User: The target is bacterial 50S ribosomal protein L17.

Target sequence: MRHRKKGRRLGRFSSEKNALMRNLLTSLFKYESVITTEAKAKELIPVAEKVISIARKQDINAIRRVSGIIYEKEVASKIFSSTDLFRKESGHFHVYKLGVRQGDGAPLVKIALIK

Starting minibinder: MSEIELMKELFKDYPDVEVSPYPEGPEPGFFEVTRGEITVPVLDIENADKEMMEKIAEAIREEFYENQ

Folding the sequences together gives this model.
């Protein structure tokens, strides 16, 4: 069995999850603050840090990769022009806990971009 | 009442605040709250109850009014 066939099944769900992730990433960099679940924040932050790491290289390959992740070209341009992001290697986001929902205990958080 | 409608109710006394659907958002738990040039997206929260929505609104008001 080819890995592509098995990955295609995971890829279908991953493609839908990838689109959601790209929307969340775009919003996080665009607005610099988002409110979401803690579970989603835990998924989002490492990917957002990776985007910053890619953008730090400032070359055409970095532009292509970030533009392939971030939907809005103005947001991608903002990331590359935000030189404050490149002073440190990581730790660009702070998570403020807002509380847990009664019943299932799903925690909500605010993610803030720290420049 | 949906999450966006409840958020609109929580901001009814704040005429400078707009609650709108998140663009390209597929679900009711995706909306954004805007005051002037400040926008706070609220994403993927479709299971939030009324108490949590009040805490979210409080956090948004802090962003709008207390972090000047």
């Amino acid at each position: 069995m080819r890995h592509r066939k098995k990955g295609r099944r995971l890829g279908r769900f991953s493609s839908e999850k990838n689109a959601l992730m790209r929307n969340l990433l775009t919003s996080l960099f665009k607005y610099e603050s988002v409110i979401t679940t803690e579970a989603k924040a835990k998924e989002l932050i490492p990917v957002a840090e990776k985007v910053i790491s890619i953008a730090r290289k400032q070359d055409i390959n970095a532009i292509r990769r970030v533009s392939g992740i971030i939907y809005e070209k103005e947001v991608a341009s903002k990331i590359f022009s935000s030189t404050d992001l490149f002073r440190k290697e990581s730790g660009h986001f702070h998570v403020y806990k807002l509380g847990v929902r009664q019943g299932d205990g799903a925690p909500l958080v605010k993610i803030a971009l720290i420049k | 009442m949906s999450e966006i409608e409840l958020m609109k109710e929580l901001f009814k006394d704040y005429p400078d605040v707009e609650v709108s659907p998140y663009p390209e958002g597929p679900e009711p738990g995706f909306f954004e709250v805007t005051r002037g040039e400040i926008t706070v997206p609220v994403l993927d929260i479709e299971n939030a109850d009324k108490e949590m929505m009040e805490k979210i609104a409080e956090a948004i008001r802090e962003e709008f009014y207390e972090n000047q």

Reply: The structures and outcomes here all come from computation, not measurement.

User: The first variant makes Ile45→Val, Glu46→Pro and Ala48→Leu in a binder loop. Ile45 grazes the target's Thr36 and Leu108, Ala48 grazes its Arg101, and Glu46 has no lasting contact. What happens?

Reply: It ranks better and becomes the parent. Val45 nestles against target Thr36 and Leu108, Pro46's backbone hydrogen-bonds to Arg101, and Leu48 brushes Arg101 and Leu108. Binder Tyr22 loses its hydrogen bond to the target's Asn23 backbone. The loop may fit more snugly, though no single mutation can take the credit.

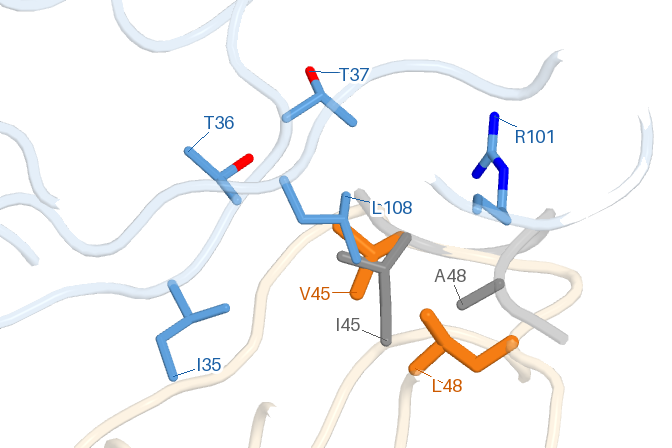
Ile45→Val and Ala48→Leu near target Thr36, Arg101 and Leu108, with old side chains gray, new ones orange and target residues blue. Throughout, dashed lines are the polar contacts of just the one model drawn; the text follows the consensus of the predictions, so the two can differ.

User: What about Lys55→Arg in the binder's second helix, where lysine just reaches target Leu98?

Reply: The ranking hardly moves, so the parent stays. Arginine skims target Leu98, Gly99 and Val100, and binder Asp49 gains a hydrogen bond to the target's Gln102 backbone. Exchanging one long, positive side chain for another seems to matter little here.

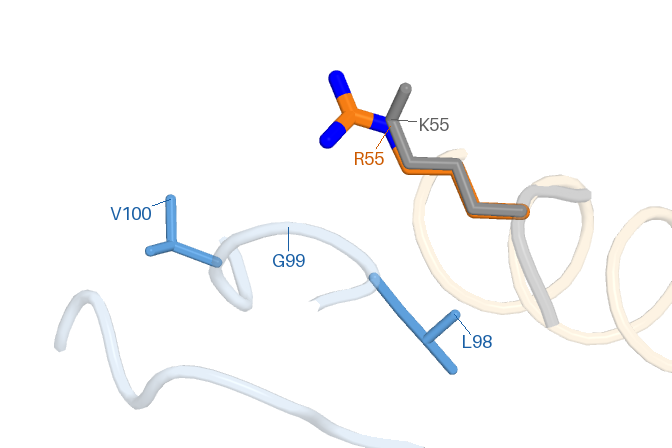
Lys55→Arg beside target Leu98, Gly99 and Val100.

User: Next come Thr39→Ser, Leu43→Phe and Asp49→Ser. In the binder's third strand, Thr39 rests on target Tyr31, while Leu43 contacts Leu24 and Val34 and hydrogen-bonds through its backbone to Ile35 and Thr36. Loop residue Asp49 grazes target Gln102.

Reply: This variant ranks far worse, with no reliable predicted pose. Phenylalanine may be too bulky for the site leucine fills, but either serine could also be responsible.

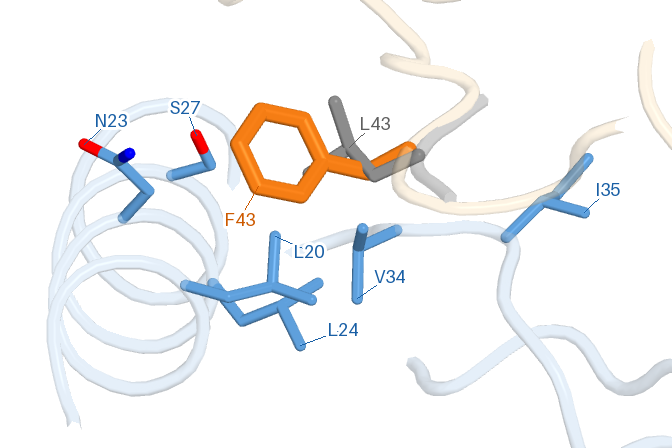
Leu43→Phe among target Leu24, Val34 and Ile35.

User: And Pro41→Leu alone? This strand proline lies against target Tyr31 and Val34, pairing its backbone with Ile35.

Reply: Far worse than the parent, and the prediction finds no convincing placement for the binder. Proline's compact, rigid ring probably suits the spot where the binder's strand joins the target's.

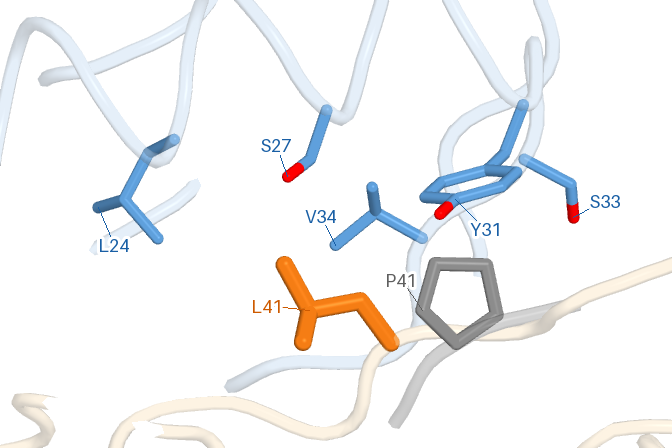
Pro41→Leu near target Tyr31 and Val34.

User: Suppose Lys55→Arg comes with Glu32→Gln, in the second strand. Lys55 lightly touches target Leu98, and Glu32 its Tyr31.

Reply: Together they rank better, and both carry forward. Arg55 now hydrogen-bonds to the target's Leu98 backbone, while Gln32 still only brushes Tyr31. Since arginine alone makes little difference, Gln32 or the pairing seems to matter, perhaps by removing negative charge near the interface.

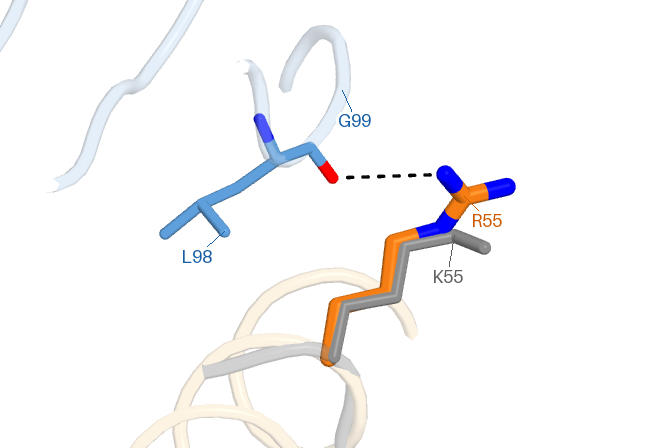
Lys55→Arg beside target Leu98 and Gly99.

User: How do Val45→Ile, Leu48→Ala and Glu63→His fare? Val45 sits on target Thr36 and Leu108, Leu48 skims Leu108, and Glu63, in the second helix, forms a salt bridge with target Lys110.

Reply: They rank far worse. Ile45 keeps valine's partners, Ala48 grazes target Arg101, and His63 makes only glancing contact with Ser33 and Lys110. The lost salt bridge, the two loop reversions, or both could explain the drop.

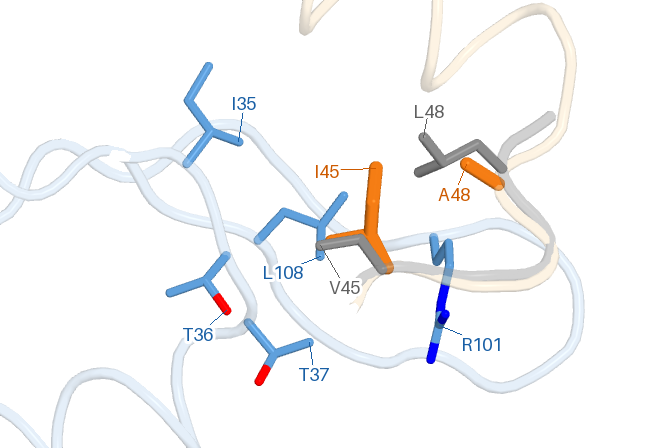
Val45→Ile and Leu48→Ala near target Thr36, Arg101 and Leu108.

User: Take Met1→Gln, Lys50→Arg and Glu63→Thr. Of the old residues, only Glu63 engages the target, through that salt bridge.

Reply: This ranks level with the parent, which is retained. Gln1 and Arg50 make no stable contact, Thr63 hydrogen-bonds to target Lys110, and binder Ile56 gains contact with target Leu108. A neutral hydroxyl can apparently stand in for the charge.

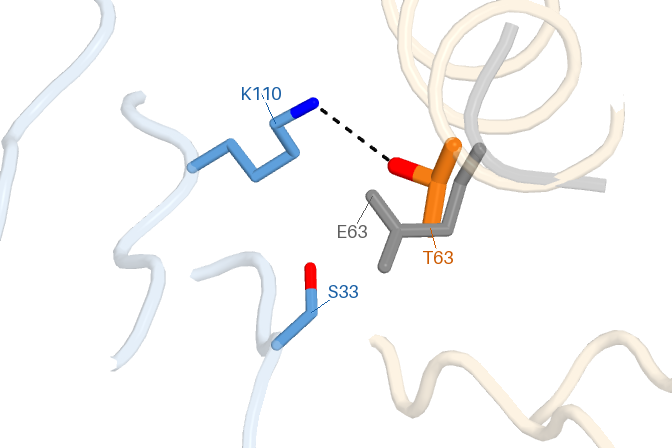
Glu63→Thr near target Ser33 and Lys110.

User: What of Arg55→Thr, given arginine's hydrogen bond to the target's Leu98 backbone?

Reply: The variant ranks worse. Threonine leans on Leu98 without that bond, suggesting that reach or positive charge is useful here.

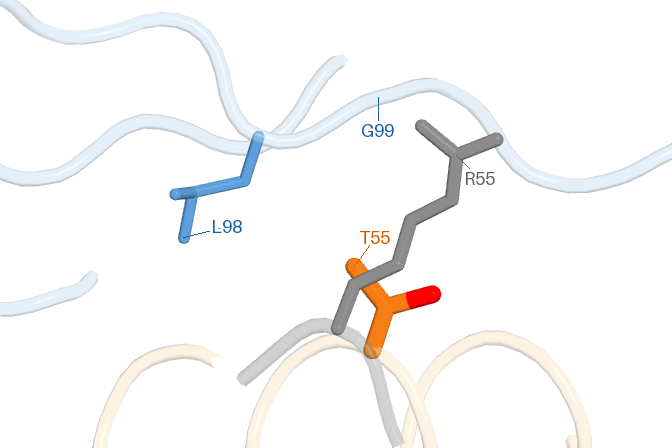
Arg55→Thr beside target Leu98 and Gly99.

User: Now Glu24→Pro accompanies Glu63→Thr. Glu24 sits in a loop with no regular target contact, and Glu63 pairs with target Lys110.

Reply: This one ranks better and is the new parent. Thr63 again hydrogen-bonds to Lys110, while Pro24 remains out of contact. Proline might steady the loop near binder Tyr22, but the contacts don't explain the gain.

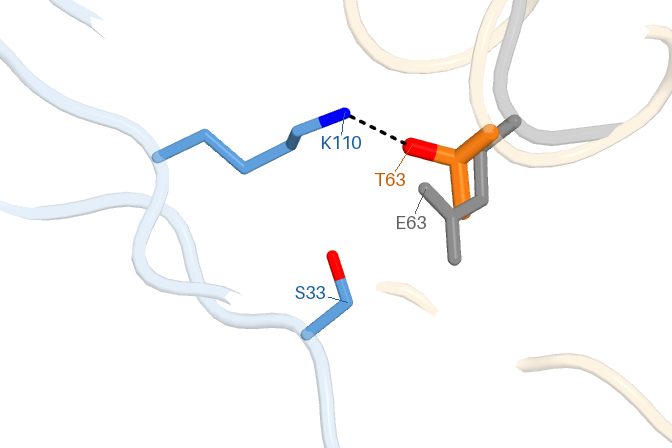
Glu63→Thr with target Ser33 and Lys110.

User: What does Met52→Ser do? This helix methionine spreads across target Leu98, Gly99, Val100, Arg101 and Leu108.

Reply: It ranks better, so Ser52 is kept. Serine hydrogen-bonds to the target's Val100 backbone, and binder Val45 trades target Leu108 for Thr37. A small polar residue may let the helix settle closer while satisfying an exposed backbone group.

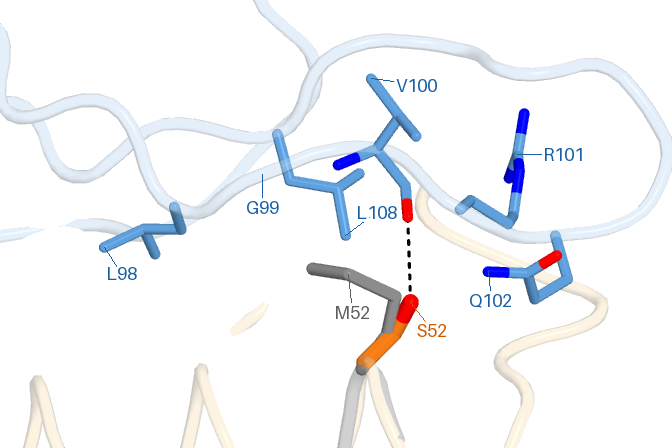
Met52→Ser beside target Leu98 through Gln102 and Leu108.

User: Consider Tyr22→Leu with Pro41→Leu. The loop tyrosine hydrogen-bonds to target Ser27, and Pro41 meets target Tyr31, Val34 and Ile35.

Reply: The pair ranks far worse. Leu22, lacking a hydroxyl, has no consistent contact. Leu41 keeps Tyr31 and the backbone bond to Ile35 but loses Val34, and binder Val45 leaves target Thr37. Leu41 is costly by itself, so tyrosine's share is unclear.

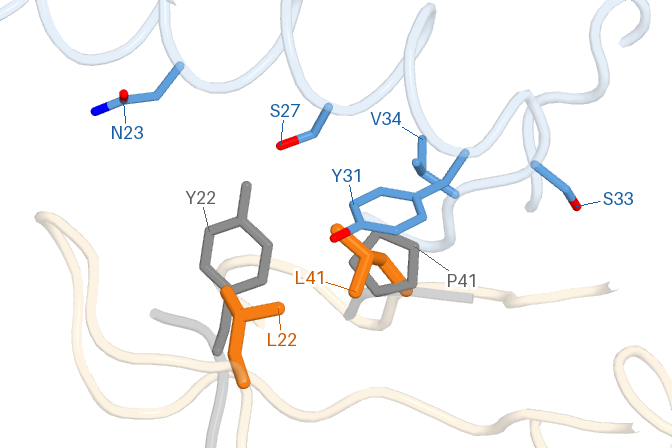
Pro41→Leu and Tyr22→Leu near target Ser27, Tyr31 and Val34.

User: And Gln32→His, Val45→Ala and Leu48→Phe? Val45 rests on target Thr36 and Thr37, Gln32 brushes Tyr31, and Leu48 brushes Arg101 and Leu108.

Reply: The result is a far worse ranking. His32 presses against target Tyr31, but Ala45 merely skims Arg101 and Phe48 finds no lasting partner. The loop's lost packing plausibly outweighs anything histidine adds.

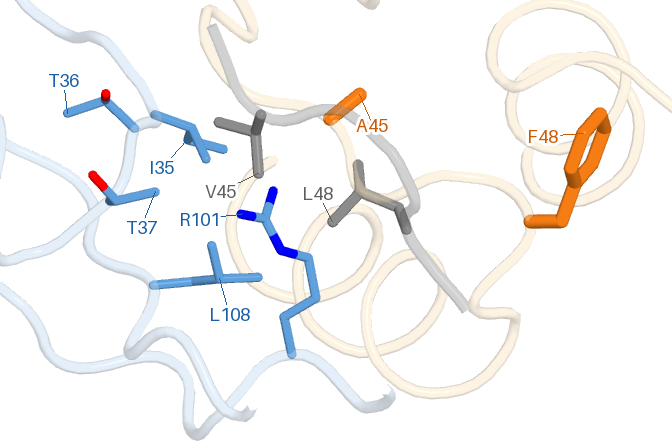
Val45→Ala and Leu48→Phe near target Thr36, Thr37, Arg101 and Leu108.

User: Next are Leu43→Ile, Pro46→Glu and Ser52→Met. Leu43 contacts target Leu24 and Val34 alongside its backbone bonds, Pro46 bonds to Arg101, and Ser52 to Val100.

Reply: These rank worse. Ile43 retains the backbone bonds and target Leu24 but loses Val34. Glu46 keeps the Arg101 bond, which therefore doesn't require proline. Met52 covers target Gly99, Val100 and Leu108 without serine's bond, and binder Val45 regains Leu108. Undoing the helpful serine mutation likely contributes.

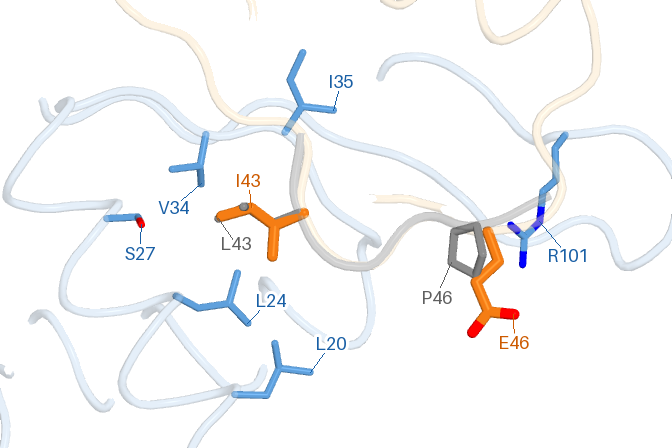
Leu43→Ile and Pro46→Glu near target Leu24, Val34 and Arg101.

User: How about Tyr22→Asp and Asp44→Leu? Tyr22 bonds to target Ser27. Asp44, just past the third strand, touches target Leu20 and holds Lys40 by a salt bridge and a backbone hydrogen bond.

Reply: That variant ranks far worse. Asp22 falls out of contact, and Leu44 lies on target Leu20 and Leu24, abandoning Lys40. Binder Pro46 and Asp49 also lose their links to target Arg101 and Gln102. Asp44 may anchor the whole loop, although losing tyrosine could hurt too.

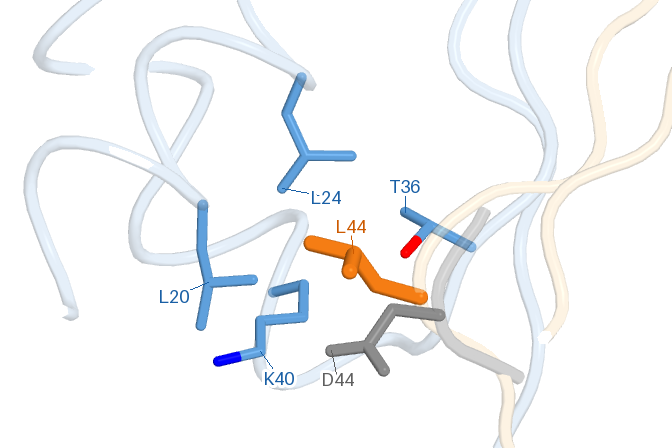
Asp44→Leu among target Leu20, Leu24, Thr36 and Lys40.

User: What happens with Glu62→Arg, at a helix position with no persistent target contact?

Reply: It ranks better and takes over as parent. Arg62 doesn't engage the target either, but the backbone of binder Gln68 gains a hydrogen bond to target Lys110. The effect is presumably indirect, perhaps a repositioning of the binder's tail.

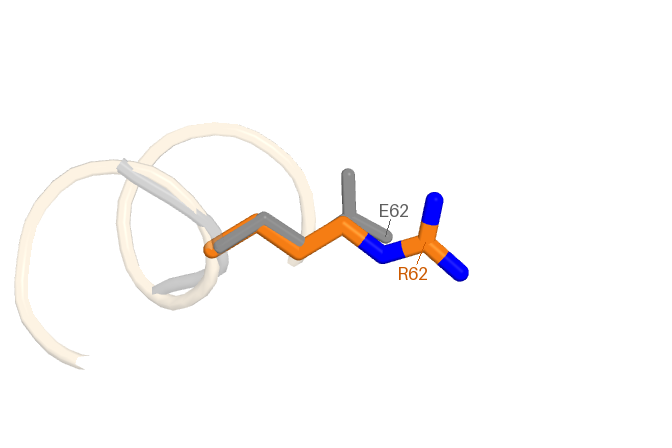
Glu62→Arg, with no target residue near enough to draw.

User: And Ser52→Phe, replacing the serine bonded to the target's Val100 backbone?

Reply: Worse than the parent. Phenylalanine covers target Gly99, Val100, Arg101 and Leu108, and binder Ile56 reaches Leu108. However, serine's bond disappears and binder Asp49 loses target Gln102. As with methionine, hydrophobic bulk seems a poor trade for that polar contact.

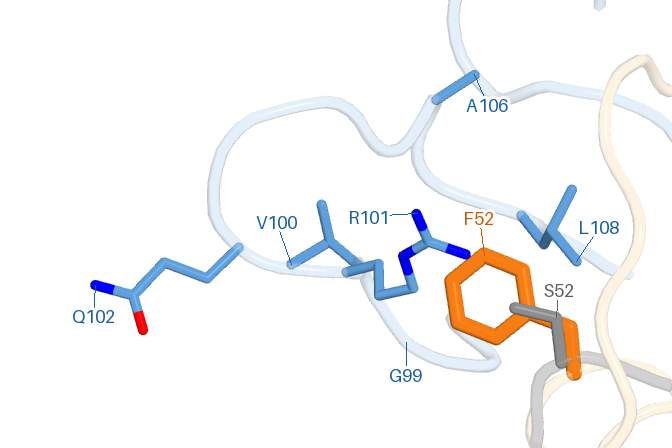
Ser52→Phe near target Gly99 through Gln102 and Leu108.

User: Another variant combines Pro46→Glu, Arg55→Phe and Ala59→Ile. Pro46 bonds to target Arg101, while along the helix Arg55 lies against target Gly99 and Ala59 against Leu98.

Reply: It ranks far worse, and no trustworthy binding pose emerges. Bulkier hydrophobic groups might push the helix off the target's strand, but the three mutations can't be separated.

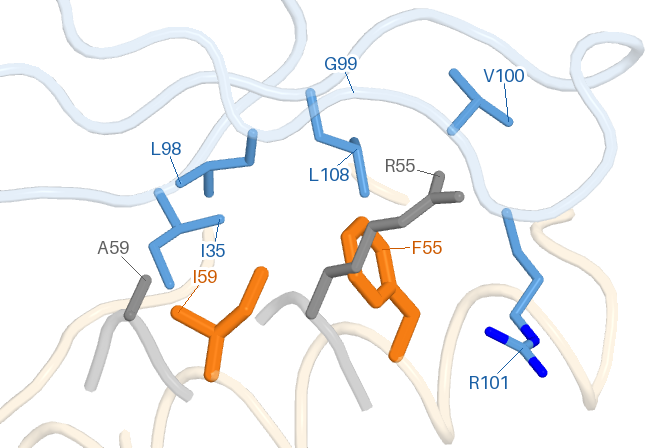
Arg55→Phe and Ala59→Ile near target Leu98 and Gly99.

User: What about Pro41→Asp, where proline meets target Tyr31 and Val34 and pairs with Ile35?

Reply: Aspartate ranks worse. It keeps Tyr31 and the backbone pairing and adds a hydrogen bond to target Ser27, but loses Val34. Binder Tyr22 switches from Ser27 to target Asn23, and binder Gln68 releases target Lys110. Both replacements suggest that proline's shape suits this position.

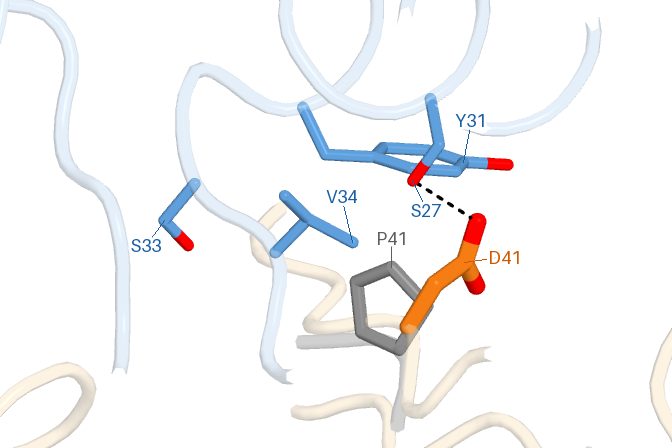
Pro41→Asp near target Ser27, Tyr31 and Val34.

User: Which design comes out on top?

Reply: The parent completed by Glu62→Arg, which ranks far better than the start and has a confidently predicted interface. It also carries Glu24→Pro, Glu32→Gln, Ile45→Val, Glu46→Pro, Ala48→Leu, Met52→Ser, Lys55→Arg and Glu63→Thr.

Final sequence: MSEIELMKELFKDYPDVEVSPYPPGPEPGFFQVTRGEITVPVLDVPNLDKESMERIAEAIRRTFYENQ

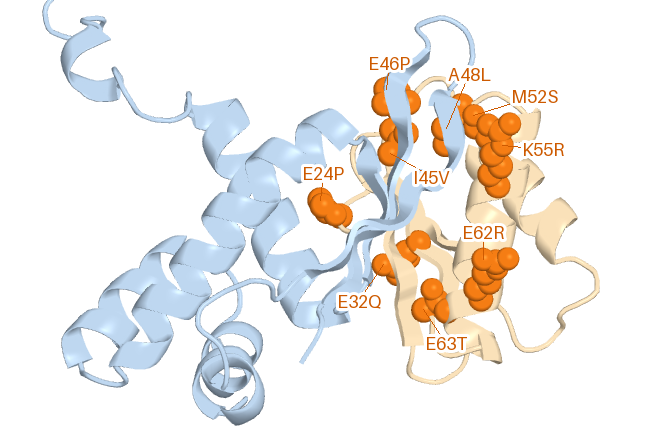
The final complex, with the target pale blue, the binder pale orange and side chains changed from the start as orange spheres.

User: So what does this target want from a binder?

Reply: The predictions favor a strand paired with target Ile35, with compact Pro41 against target Tyr31 and Val34, and Leu43 against Leu24 and Val34. Binder Val40, Val42, Ile56 and Ile60 surround Ile35 with nonpolar side chains. In the loops, the preferred design has acidic Asp44 at target Lys40, Val45 on Thr36, Pro46's backbone at Arg101 and Tyr22's hydroxyl at Ser27, though these are tested only in combinations.

Along the helix, the predictions favor small, polar Ser52 at the target's Val100 backbone, a long basic residue at 55, and a partner for target Lys110 at 63, either threonine or glutamate. Arginine at 62 helps without direct contact. They disfavor leucine or aspartate at binder position 41, hydrophobic bulk at 52 and threonine at 55, and, less certainly, bulkier residues at 43 and 59 or loss of the charge at 44.